Tuning an antibody against a protein adenylyltransferase

The target was a protein adenylyltransferase, or possibly one domain of it. The site lay on two helical stretches and an adjoining loop, where aromatic side chains sat among acidic and other polar ones. The binder was an antibody Fv, made of heavy chain (HC) and light chain (LC) variable domains. Every structure and outcome here was predicted, and none was measured.

Target sequence: MLTSEEVINKLRKELSFLKKEFGIKKIGLFGSFAKGKPKEESDIDIIVEFEKSIGLAFMDLADYLENLFNKKVDILTPEGIRSIRVEKIAQKISKSVIYV

Starting antibody: VH: EVQLVESGGGLVQPGGSLKLSCAASGFTFSSYDMNWVRQAPGKGLEWVARIRNKGLSYDTYYADSVKDRFTISRDDSKNTAYLQMNNLKTEDTAVYYCARLNGPASNADDYWGQGTLVTVSS VL: QTVVTQEPSLTVSPGGTVTLTCGSSTGAAVPPRFLNWVQQKPGQAPRGLIGSRNIIFSGTPARFSGSLLGGKAALTLSGVQPEDEAEYYCLLRRSGRWVFGGGTKLTVL

The two are predicted to dock like this:
């Protein structure tokens, strides 16, 4: 089973590549992997802040990260958090983030 | 030794259907994505479809030229990938290869089958 | 839709050095980290040579190498052999899909 430490270590090793290739300013975890309690079926919840809007290249990032981890990822941006209609959920996500 | 063996090609009329198989051996099939790639006579390679491995929930992707007509699937218990081709057109005439392409949660090497010919002709 | 471009044909003498390139139709950089190289000899099935991030596949002769050249992905053959006469494709992963270049026909004379 993939662990939170393994996810963080892989992200750290890939960080310079991800920043260069996808224009990433910050990348981090939230959800079960950020809390250190993932289950076998858990998706990896990723938060990404981009230097510029990447439009369709967003799906290339998702594909890359899923290949890196061999698990489904859910990618959220700060803008995505602000558009969450249930404010309590948006705040909970923002509080749980661990940036790499 | 990794092997990919395609079968099920043949002659079919426009509007017809055909199902291709790709039998895999020599690796843990369920850990790898599988792809179909075709080559029309005298032309280059064209990617057709991709099915993700079990870890990625078997998600599927299709080229626009075949979307809604072709369906990729797999049976990990039989180490086999499939391509169901419906409403075939003459432009679908090609050699169809199955391929394990490097990238997803797999070791680095790509592998290709020998291909199976599909001819769509009146 | 992204179009991946390659030189249509190149000629090299046995023992020579040749570099094949793989670029985007828009002129944007094509990073080698998302790109594979495939060889197809006449009448044969394709064979993988180099994978993403320029990983050399087992069985690929040492004379093949991948690099970045002026924003384009590049495949260099040093010390070309007659058996290297083939068509060479790059393929790029985009949004979960693969896109093949048009192929480069390499003639060894």
């Amino acid at each position: 089973m993939l662990t939170s430490e393994e996810v963080i270590n892989k992200l750290r090793k890939e960080l310079s590549f991800l920043k260069k290739e996808f224009g990433i300013k910050k990348i981090g975890l939230f959800g079960s992997f950020a809390k250190g309690k993932p289950k076998e079926e858990s998706d990896i919840d990723i938060i990404v802040e981009f230097e510029k809007s990447i439009g369709l290249a967003f799906m290339d990032l998702a594909d890359y990260l899923e290949n890196l981890f061999n698990k489904k990822v859910d990618i959220l941006t700060p803008e995505g958090i602000r558009s969450i209609r249930v404010e309590k959920i948006a705040q909970k996500i923002s509080k749980s983030v661990i940036y790499v | 030794e990794v092997q990919l063996v395609e079968s099920g090609g043949g002659l079919v009329q426009p509007g017809g259907s055909l199902k291709l198989s790709c039998a895999a051996s020599g690796f843990t099939f369920s850990s790898y994505d599988m792809n179909w790639v075709r080559q029309a006579p005298g032309k280059g390679l064209e990617w057709v479809a991709r099915i993700r491995n079990k870890g990625l929930s078997y998600d599927t992707y299709y080229a626009d030229s075949v979307k809604d007509r072709f369906t990729i699937s797999r049976d990990d218990s039989k180490n086999t990938a499939y391509l169901q081709m419906n409403n075939l057109k003459t432009e679908d005439t090609a050699v169809y290869y199955c391929a394990r392409l490097n990238g997803p949660a797999s070791n680095a090497d790509d592998y290709w089958g020998q291909g199976t010919l599909v001819t769509v002709s009146s | 839709q992204t179009v991946v471009t390659q030189e249509p044909s190149l000629t090299v003498s046995p023992g020579g050095t040749v570099t094949l390139t793989c670029g985007s139709s828009t002129g944007a950089a094509v990073p080698p980290r998302f790109l594979n190289w495939v060889q197809q000899k006449p009448g044969q099935a394709p064979r993988g040579l180099i994978g993403s991030r320029n990983i050399i596949f087992s069985g690929t002769p040492a004379r093949f190498s991948g690099s970045l050249l002026g924003g384009k992905a590049a495949l260099t053959l040093s010390g070309v052999q007659p058996e290297d006469e083939a068509e060479y494709y790059c393929l790029l992963r985009r949004s979960g899909r693969w896109v093949f270049g048009g192929g480069t026909k390499l003639t060894v004379l």

Numbering is sequential along each chain, with no antibody scheme applied. Antibody residues carry HC or LC, and all others belong to the target.

At the start, the LC loops faced Glu14, Phe17, Glu21, Phe22, Asp60, Asp63 and Tyr64, while the HC loops reached from Asp63 to Lys72. Each variant was made from, and compared with, the best design so far, called the reference.

The first variant put glutamine in place of HC Asn53, and the modelled interface deteriorated. In CDR-H2, the asparagine had hydrogen bonded to Asn70. Glutamine carries the same amide one carbon farther out, which may have been too long a reach, although the complex was too uncertain to show this.

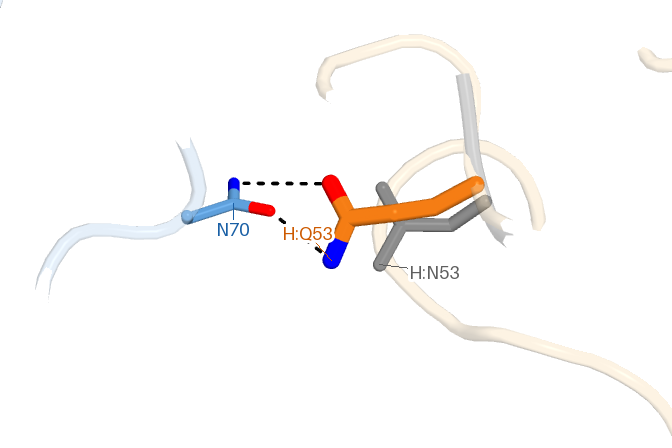
Glutamine (orange, the new side chain) in place of HC Asn53 (gray, the old), with the target's Asn70 in blue. These views use one predicted model apiece and draw its polar contacts as dashes; the text counts only contacts that most of the models share.

With valine in place of both LC Phe34 and LC Arg53, the modelled interface deteriorated. The phenylalanine in CDR-L1 had rested against Glu21, Phe22 and Tyr64, while the arginine in CDR-L2 had formed a salt bridge with Glu14 and a hydrogen bond to Tyr64. Valine offers neither a ring nor a charge, so either loss could have mattered. No dependable binding geometry emerged.

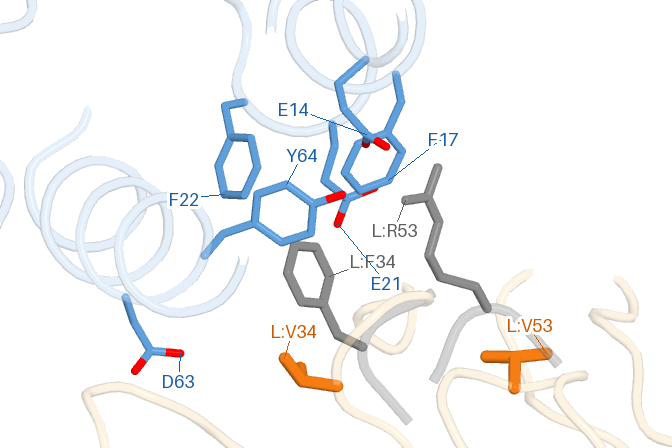
Valines in place of LC Phe34 and LC Arg53, with Glu14, Glu21, Phe22 and Tyr64.

Glutamine in place of HC Leu56 made the modelled interface deteriorate. This CDR-H2 leucine had lain against Glu66, Asn70, Lys71 and Lys72. Such polar residues still have carbon stretches that a leucine can cover, and an amide was perhaps less suited to that job. Its own contacts could not be established.

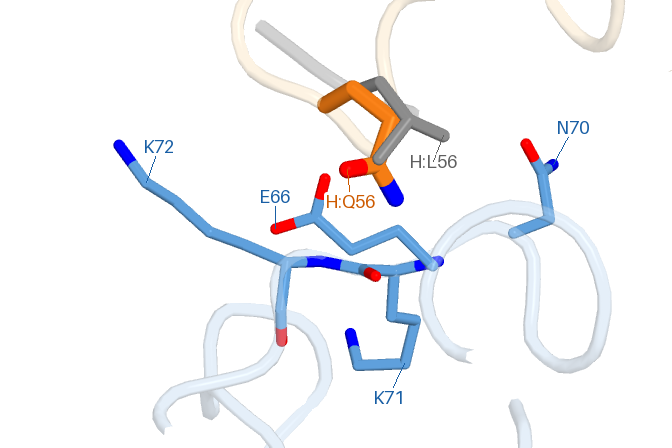
Glutamine in place of HC Leu56, with Glu66, Asn70, Lys71 and Lys72.

Next came proline in place of HC Asn53 and histidine in place of LC Phe34. The modelled interface deteriorated, and the antibody could not be placed reliably. Proline removed the amide that had bonded to Asn70, and histidine substituted a smaller, more polar ring for the one beside Phe22 and Tyr64. Their effects could not be separated.

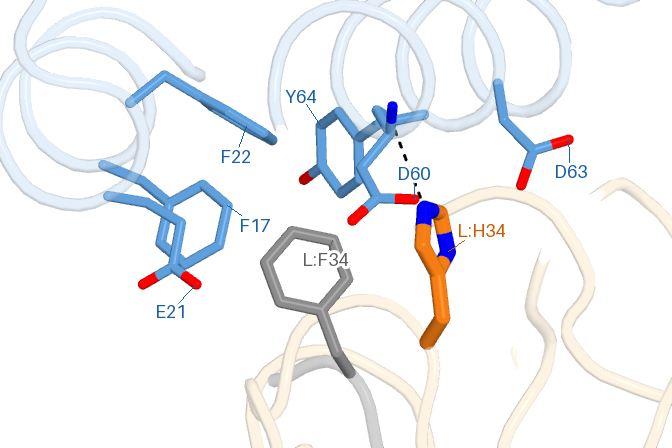
Histidine in place of LC Phe34, with Phe17, Glu21, Phe22 and Tyr64.

When asparagine went in place of LC Arg33 and methionine in place of LC Ser95, the modelled interface improved. In CDR-L1, the asparagine kept the contact with Phe17 and added a hydrogen bond to Glu21. In CDR-L3, where serine had only grazed Met59 and Asp60, methionine settled against Met59 and made a backbone hydrogen bond with Asp60. HC Ala105 also gained contact with Tyr64. Either mutation could have helped, and both were carried into the new reference.

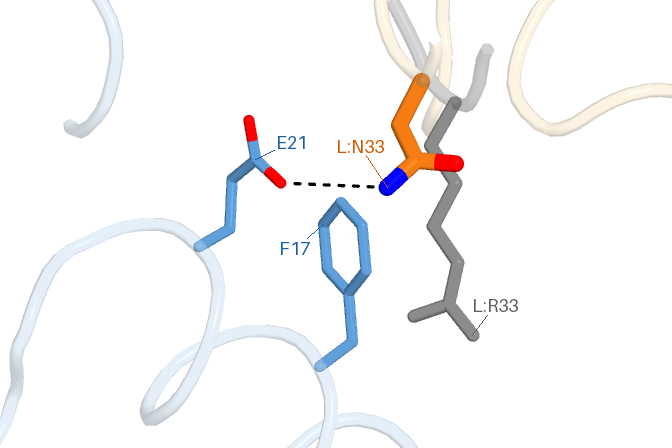
Asparagine in place of LC Arg33, with Phe17 and Glu21.

With leucine in place of LC Arg53, the modelled interface deteriorated sharply. The arginine had paired with Glu14, leaned on Phe17 and hydrogen bonded to Tyr64. Leucine can supply a nonpolar surface but no charge or side-chain hydrogen bond, a likely reason why the variant found no convincing position on the target.

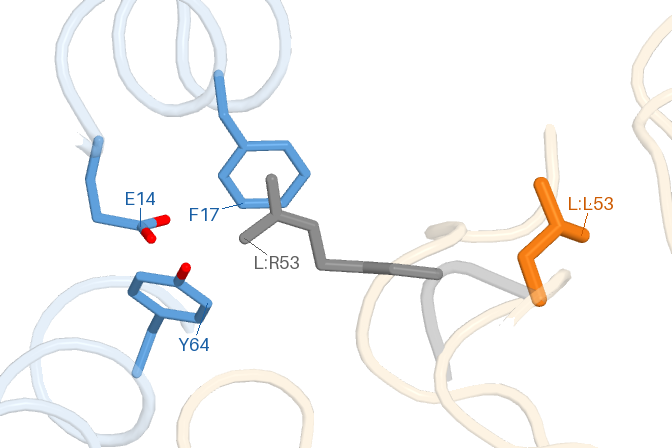
Leucine in place of LC Arg53, laid onto the reference's pose, with Glu14, Phe17 and Tyr64.

Serine in place of HC Asn53 left the modelled interface about the same. It preserved the hydrogen bond to Asn70. Set beside the glutamine result, this suggested that a short polar side chain mattered more here than the amide itself. The reference kept its asparagine.

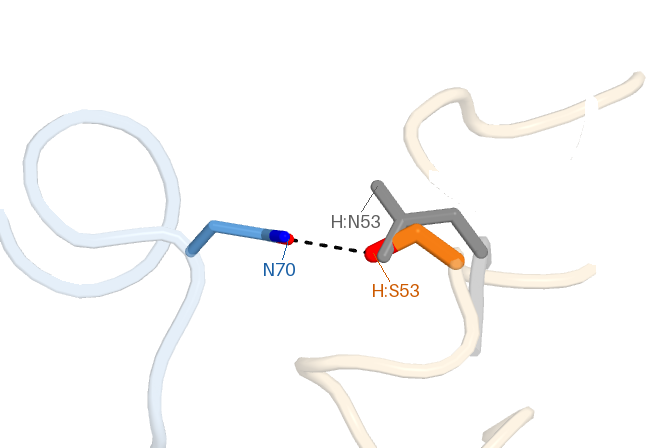
Serine in place of HC Asn53, with Asn70.

Another variant combined leucine in place of HC Pro104 with tyrosine in place of LC Arg94, and the modelled interface deteriorated greatly. The CDR-H3 proline had sat against Tyr64, and the CDR-L3 arginine had formed a salt bridge with Asp60. A loosened loop or the lost charge could have been responsible, but there was no trustworthy structure to decide between them.

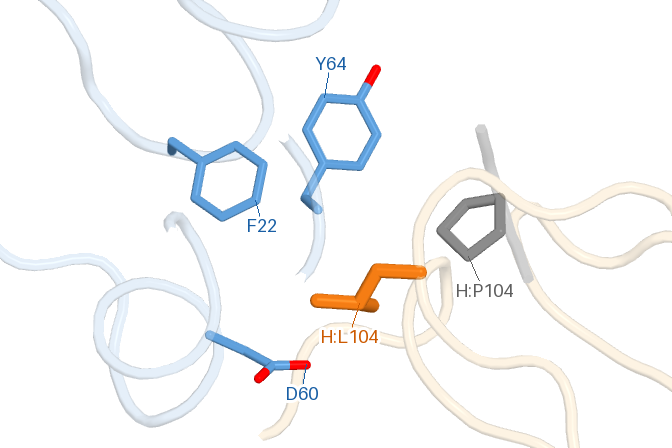
Leucine in place of HC Pro104, with Phe22, Asp60 and Tyr64.

Isoleucine in place of HC Pro104, together with lysine in place of LC Arg53, made the modelled interface deteriorate. The local contacts did not explain it: isoleucine touched Tyr64 and Asn67, and lysine preserved the links to Glu14, Phe17 and Tyr64. The cost may have lain elsewhere, since HC Arg52 lost a salt bridge with Asp63, HC Ala105 its contact with Tyr64, and LC Asn33 its hydrogen bond to Glu21.

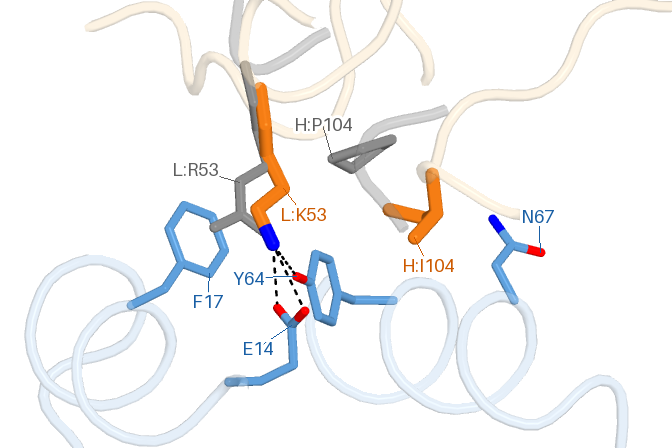
Lysine in place of LC Arg53 and isoleucine in place of HC Pro104, with Glu14, Phe17, Tyr64 and Asn67.

In CDR-L1, glutamate went in place of LC Ala29 and arginine in place of LC Pro31. The modelled interface improved. The proline had scarcely reached Glu21, whereas arginine formed salt bridges with Glu21 and Asp60, hydrogen bonded to the backbone of Glu21 and lay against Phe22. A long, positive side chain seemed well matched to this acidic spot. LC position 29 made no lasting target contact before or after, though an indirect effect remained possible. HC Arg52 lost its salt bridge with Asp63 and LC Met95 its backbone hydrogen bond with Asp60, but both mutations entered the reference.

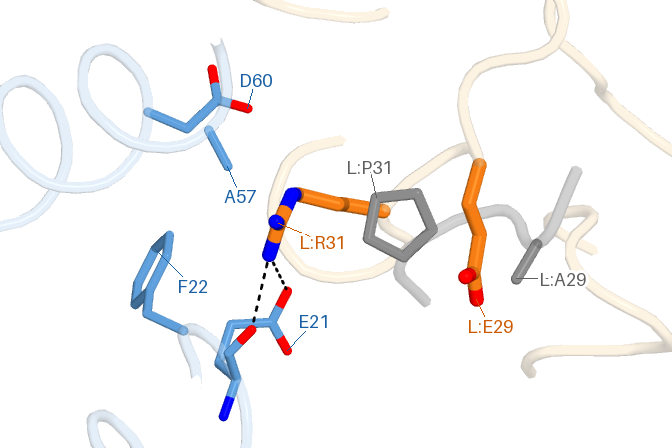
Arginine in place of LC Pro31 and glutamate in place of LC Ala29, with Glu21, Phe22, Ala57 and Asp60.

With serine in place of HC Pro104 and threonine in place of LC Arg53, the modelled interface deteriorated severely. Serine still touched Tyr64, but threonine held none of the arginine's contacts with Glu14, Phe17 and Tyr64, and LC Phe34 parted from Phe22. New links from HC Arg52 to Glu66 and from LC Pro32 to Glu21 did not compensate. The earlier lone leucine mutation made the missing arginine the likelier cause, without clearing the serine.

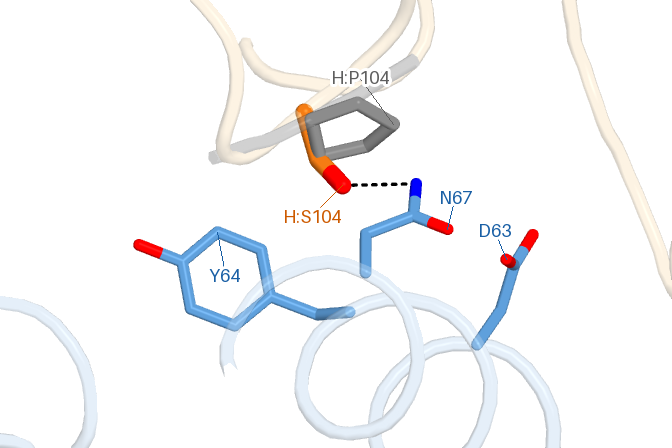
Serine in place of HC Pro104, with Asp63, Tyr64 and Asn67.

When methionine was put in place of HC Ala105, the modelled interface deteriorated. This CDR-H3 alanine had nestled among Tyr64, Asn67 and Leu68. Methionine kept Tyr64 and Leu68 and reached Glu14 but gave up Asn67, while LC Phe34 gained contact with Phe17. The spot appeared to suit a methyl group better than a long, flexible chain.

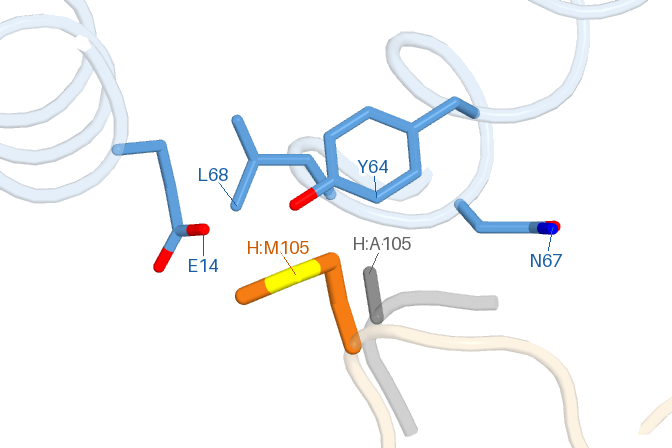
Methionine in place of HC Ala105, with Glu14, Tyr64, Asn67 and Leu68.

Valine in place of HC Gly103 improved the modelled interface. Glycine had only brushed Asn67, and valine gave CDR-H3 a compact side chain to press against it, perhaps also stiffening the loop. Phe17 exchanged its contact with LC Asn33 for one with LC Phe34, and LC Met95 lost touch with the target's Leu56. This variant became the reference.

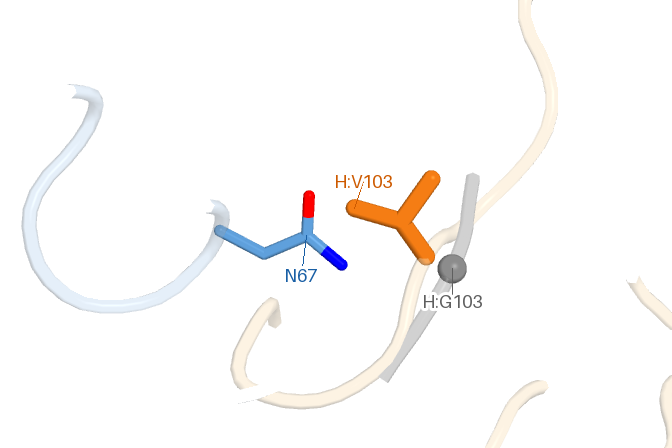
Valine in place of HC Gly103, with Asn67.

With valine in place of LC Arg31, the modelled interface held roughly steady. Valine retained only a packing contact with Asp60, giving up the salt bridges and the contacts with Glu21 and Phe22. The contacts did not explain why this cost so little. The earlier gain in this loop may have owed something to removing the proline or adding LC Glu29. Arginine stayed in the reference.

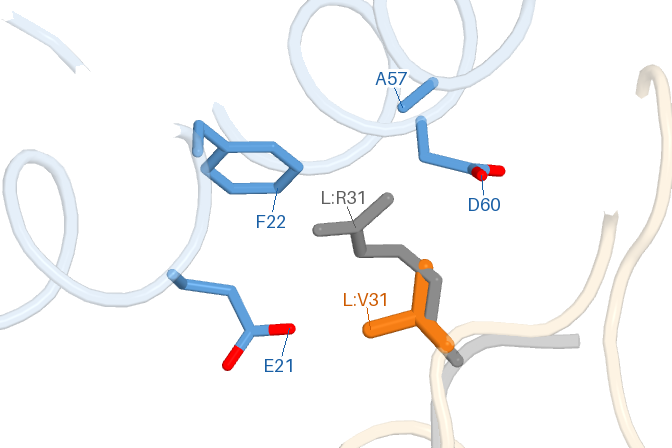
Valine in place of LC Arg31, with Glu21, Phe22, Ala57 and Asp60.

Histidine was then tried in place of HC Val103, and the modelled interface deteriorated. It still lay against Asn67, and HC Arg50 and HC Arg52 gained salt bridges with Asp63. However, HC Pro104 lost a backbone hydrogen bond with Asn67, and Phe17 switched from LC Phe34 back to LC Asn33. The larger ring may have shifted how the loop sat on the helix.

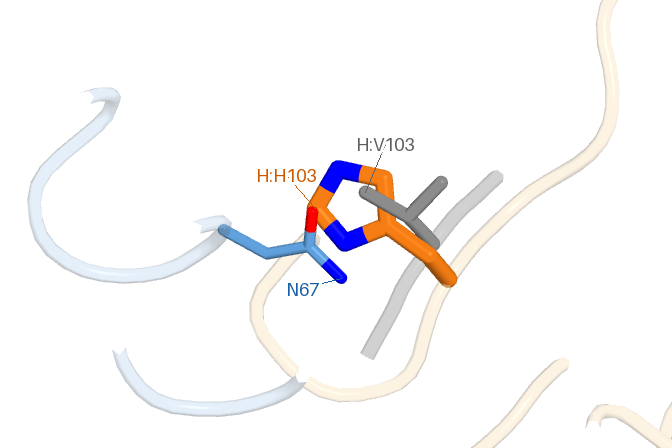
Histidine in place of HC Val103, with Asn67.

Glycine in place of both HC Ala105 and LC Met95 made the modelled interface deteriorate. The alanine's fit against Tyr64, Asn67 and Leu68 dwindled to faint contact with Tyr64 and Leu68, and the packing against Met59 nearly vanished. Lost nonpolar surface or added flexibility at either position could have accounted for the result.

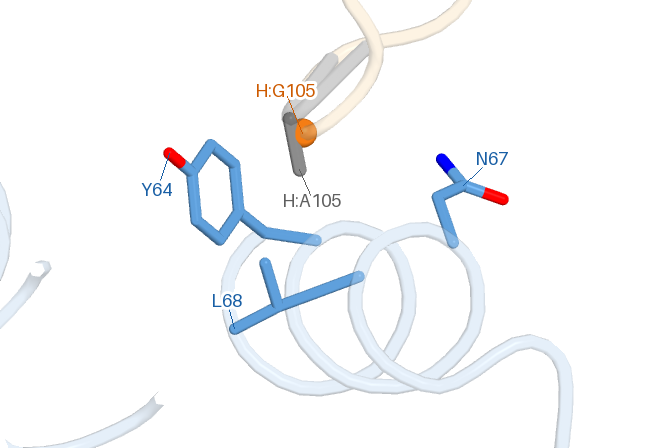
Glycine in place of HC Ala105, with Tyr64, Asn67 and Leu68.

With lysine in place of LC Phe34, the modelled interface deteriorated. The ring had sat among Phe17, Phe22 and Tyr64, whereas lysine formed a salt bridge with Asp60. HC Ala105 came away from Tyr64 and Asn67, and HC Pro104 traded its backbone hydrogen bond with Asn67 for simple packing. Although LC Asn33 now touched Tyr64, a charge pair seemed a poor substitute for filling the aromatic cluster.

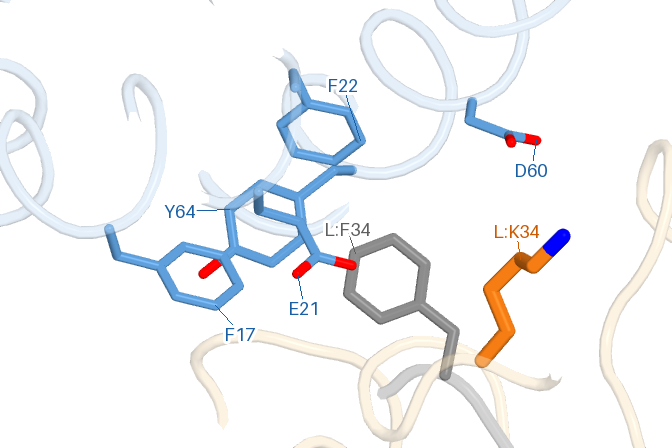
Lysine in place of LC Phe34, with Phe17, Phe22, Asp60 and Tyr64.

Proline in place of HC Gly55 came with glycine in place of HC Val103, and the modelled interface deteriorated. The CDR-H2 proline rested on Asn70, where glycine had only skimmed the target's loop, but the packing of HC position 103 against Asn67 faded. LC Arg31 also lost its packing against Glu21, while LC Met95 regained the target's Leu56. Undoing the helpful valine probably contributed, and the proline's own effect remained unknown.

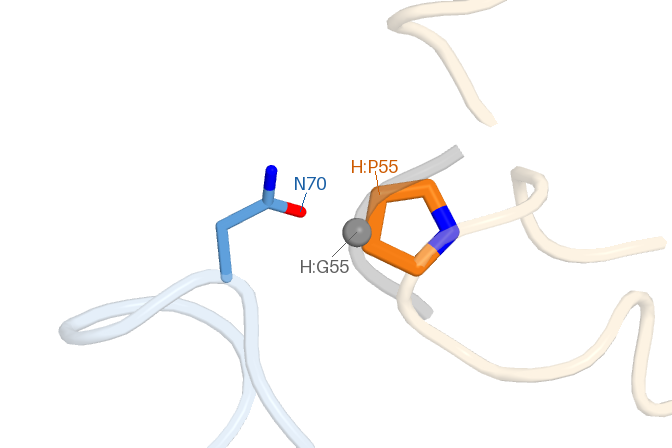
Proline in place of HC Gly55, with Asn70.

The best design overall was the reference that carried HC Val103 together with LC Glu29, LC Arg31, LC Asn33 and LC Met95. Its modelled interface had improved greatly over the start and was predicted with confidence.

Final antibody: VH: EVQLVESGGGLVQPGGSLKLSCAASGFTFSSYDMNWVRQAPGKGLEWVARIRNKGLSYDTYYADSVKDRFTISRDDSKNTAYLQMNNLKTEDTAVYYCARLNVPASNADDYWGQGTLVTVSS VL: QTVVTQEPSLTVSPGGTVTLTCGSSTGAEVRPNFLNWVQQKPGQAPRGLIGSRNIIFSGTPARFSGSLLGGKAALTLSGVQPEDEAEYYCLLRRMGRWVFGGGTKLTVL

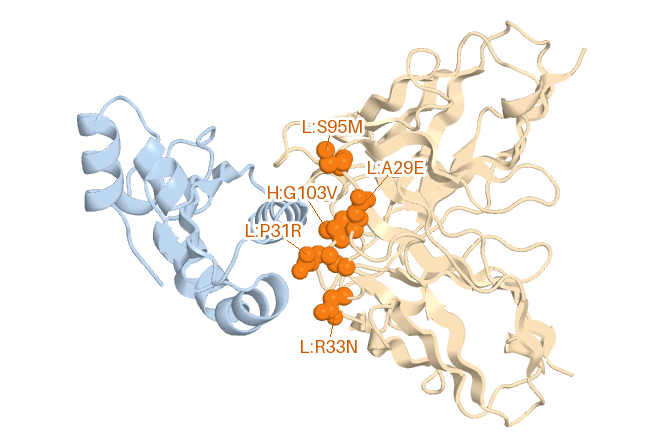
The whole final complex, with the target in pale blue, the antibody in pale orange and the side chains that differ from the start as orange spheres.

The predictions favored a binder that covered the aromatic cluster of Phe17, Phe22 and Tyr64 while meeting the acids around it. The clearest preferences were for phenylalanine at LC 34, within the cluster, and arginine at LC 53, spanning Glu14, Phe17 and Tyr64. Against Tyr64, Asn67 and Leu68, they favored the compact, nonpolar run of HC Val103, HC Pro104 and HC Ala105, although the proline was never changed alone. At the loop from Asn70 to Lys72, they favored leucine at HC 56 and a short hydrogen-bonding side chain, asparagine or serine, at HC 53.

LC Asn33 beside Glu21 and LC Met95 against Met59 were supported as a pair, as were LC Glu29 and LC Arg31, though valine served about as well at LC 31. Salt bridges from LC Arg93 to Asp63, LC Arg94 to Asp60 and HC Asp59 to Lys72 remained in the best design, but none was tested alone. The predictions argued against a shorter, uncharged residue at LC 53, lysine at LC 34, glutamine at HC 53 or HC 56, and bulky side chains at HC 103 or HC 105. A new salt bridge was not reason enough to accept a mutation that disturbed the fit around Tyr64 and Asn67.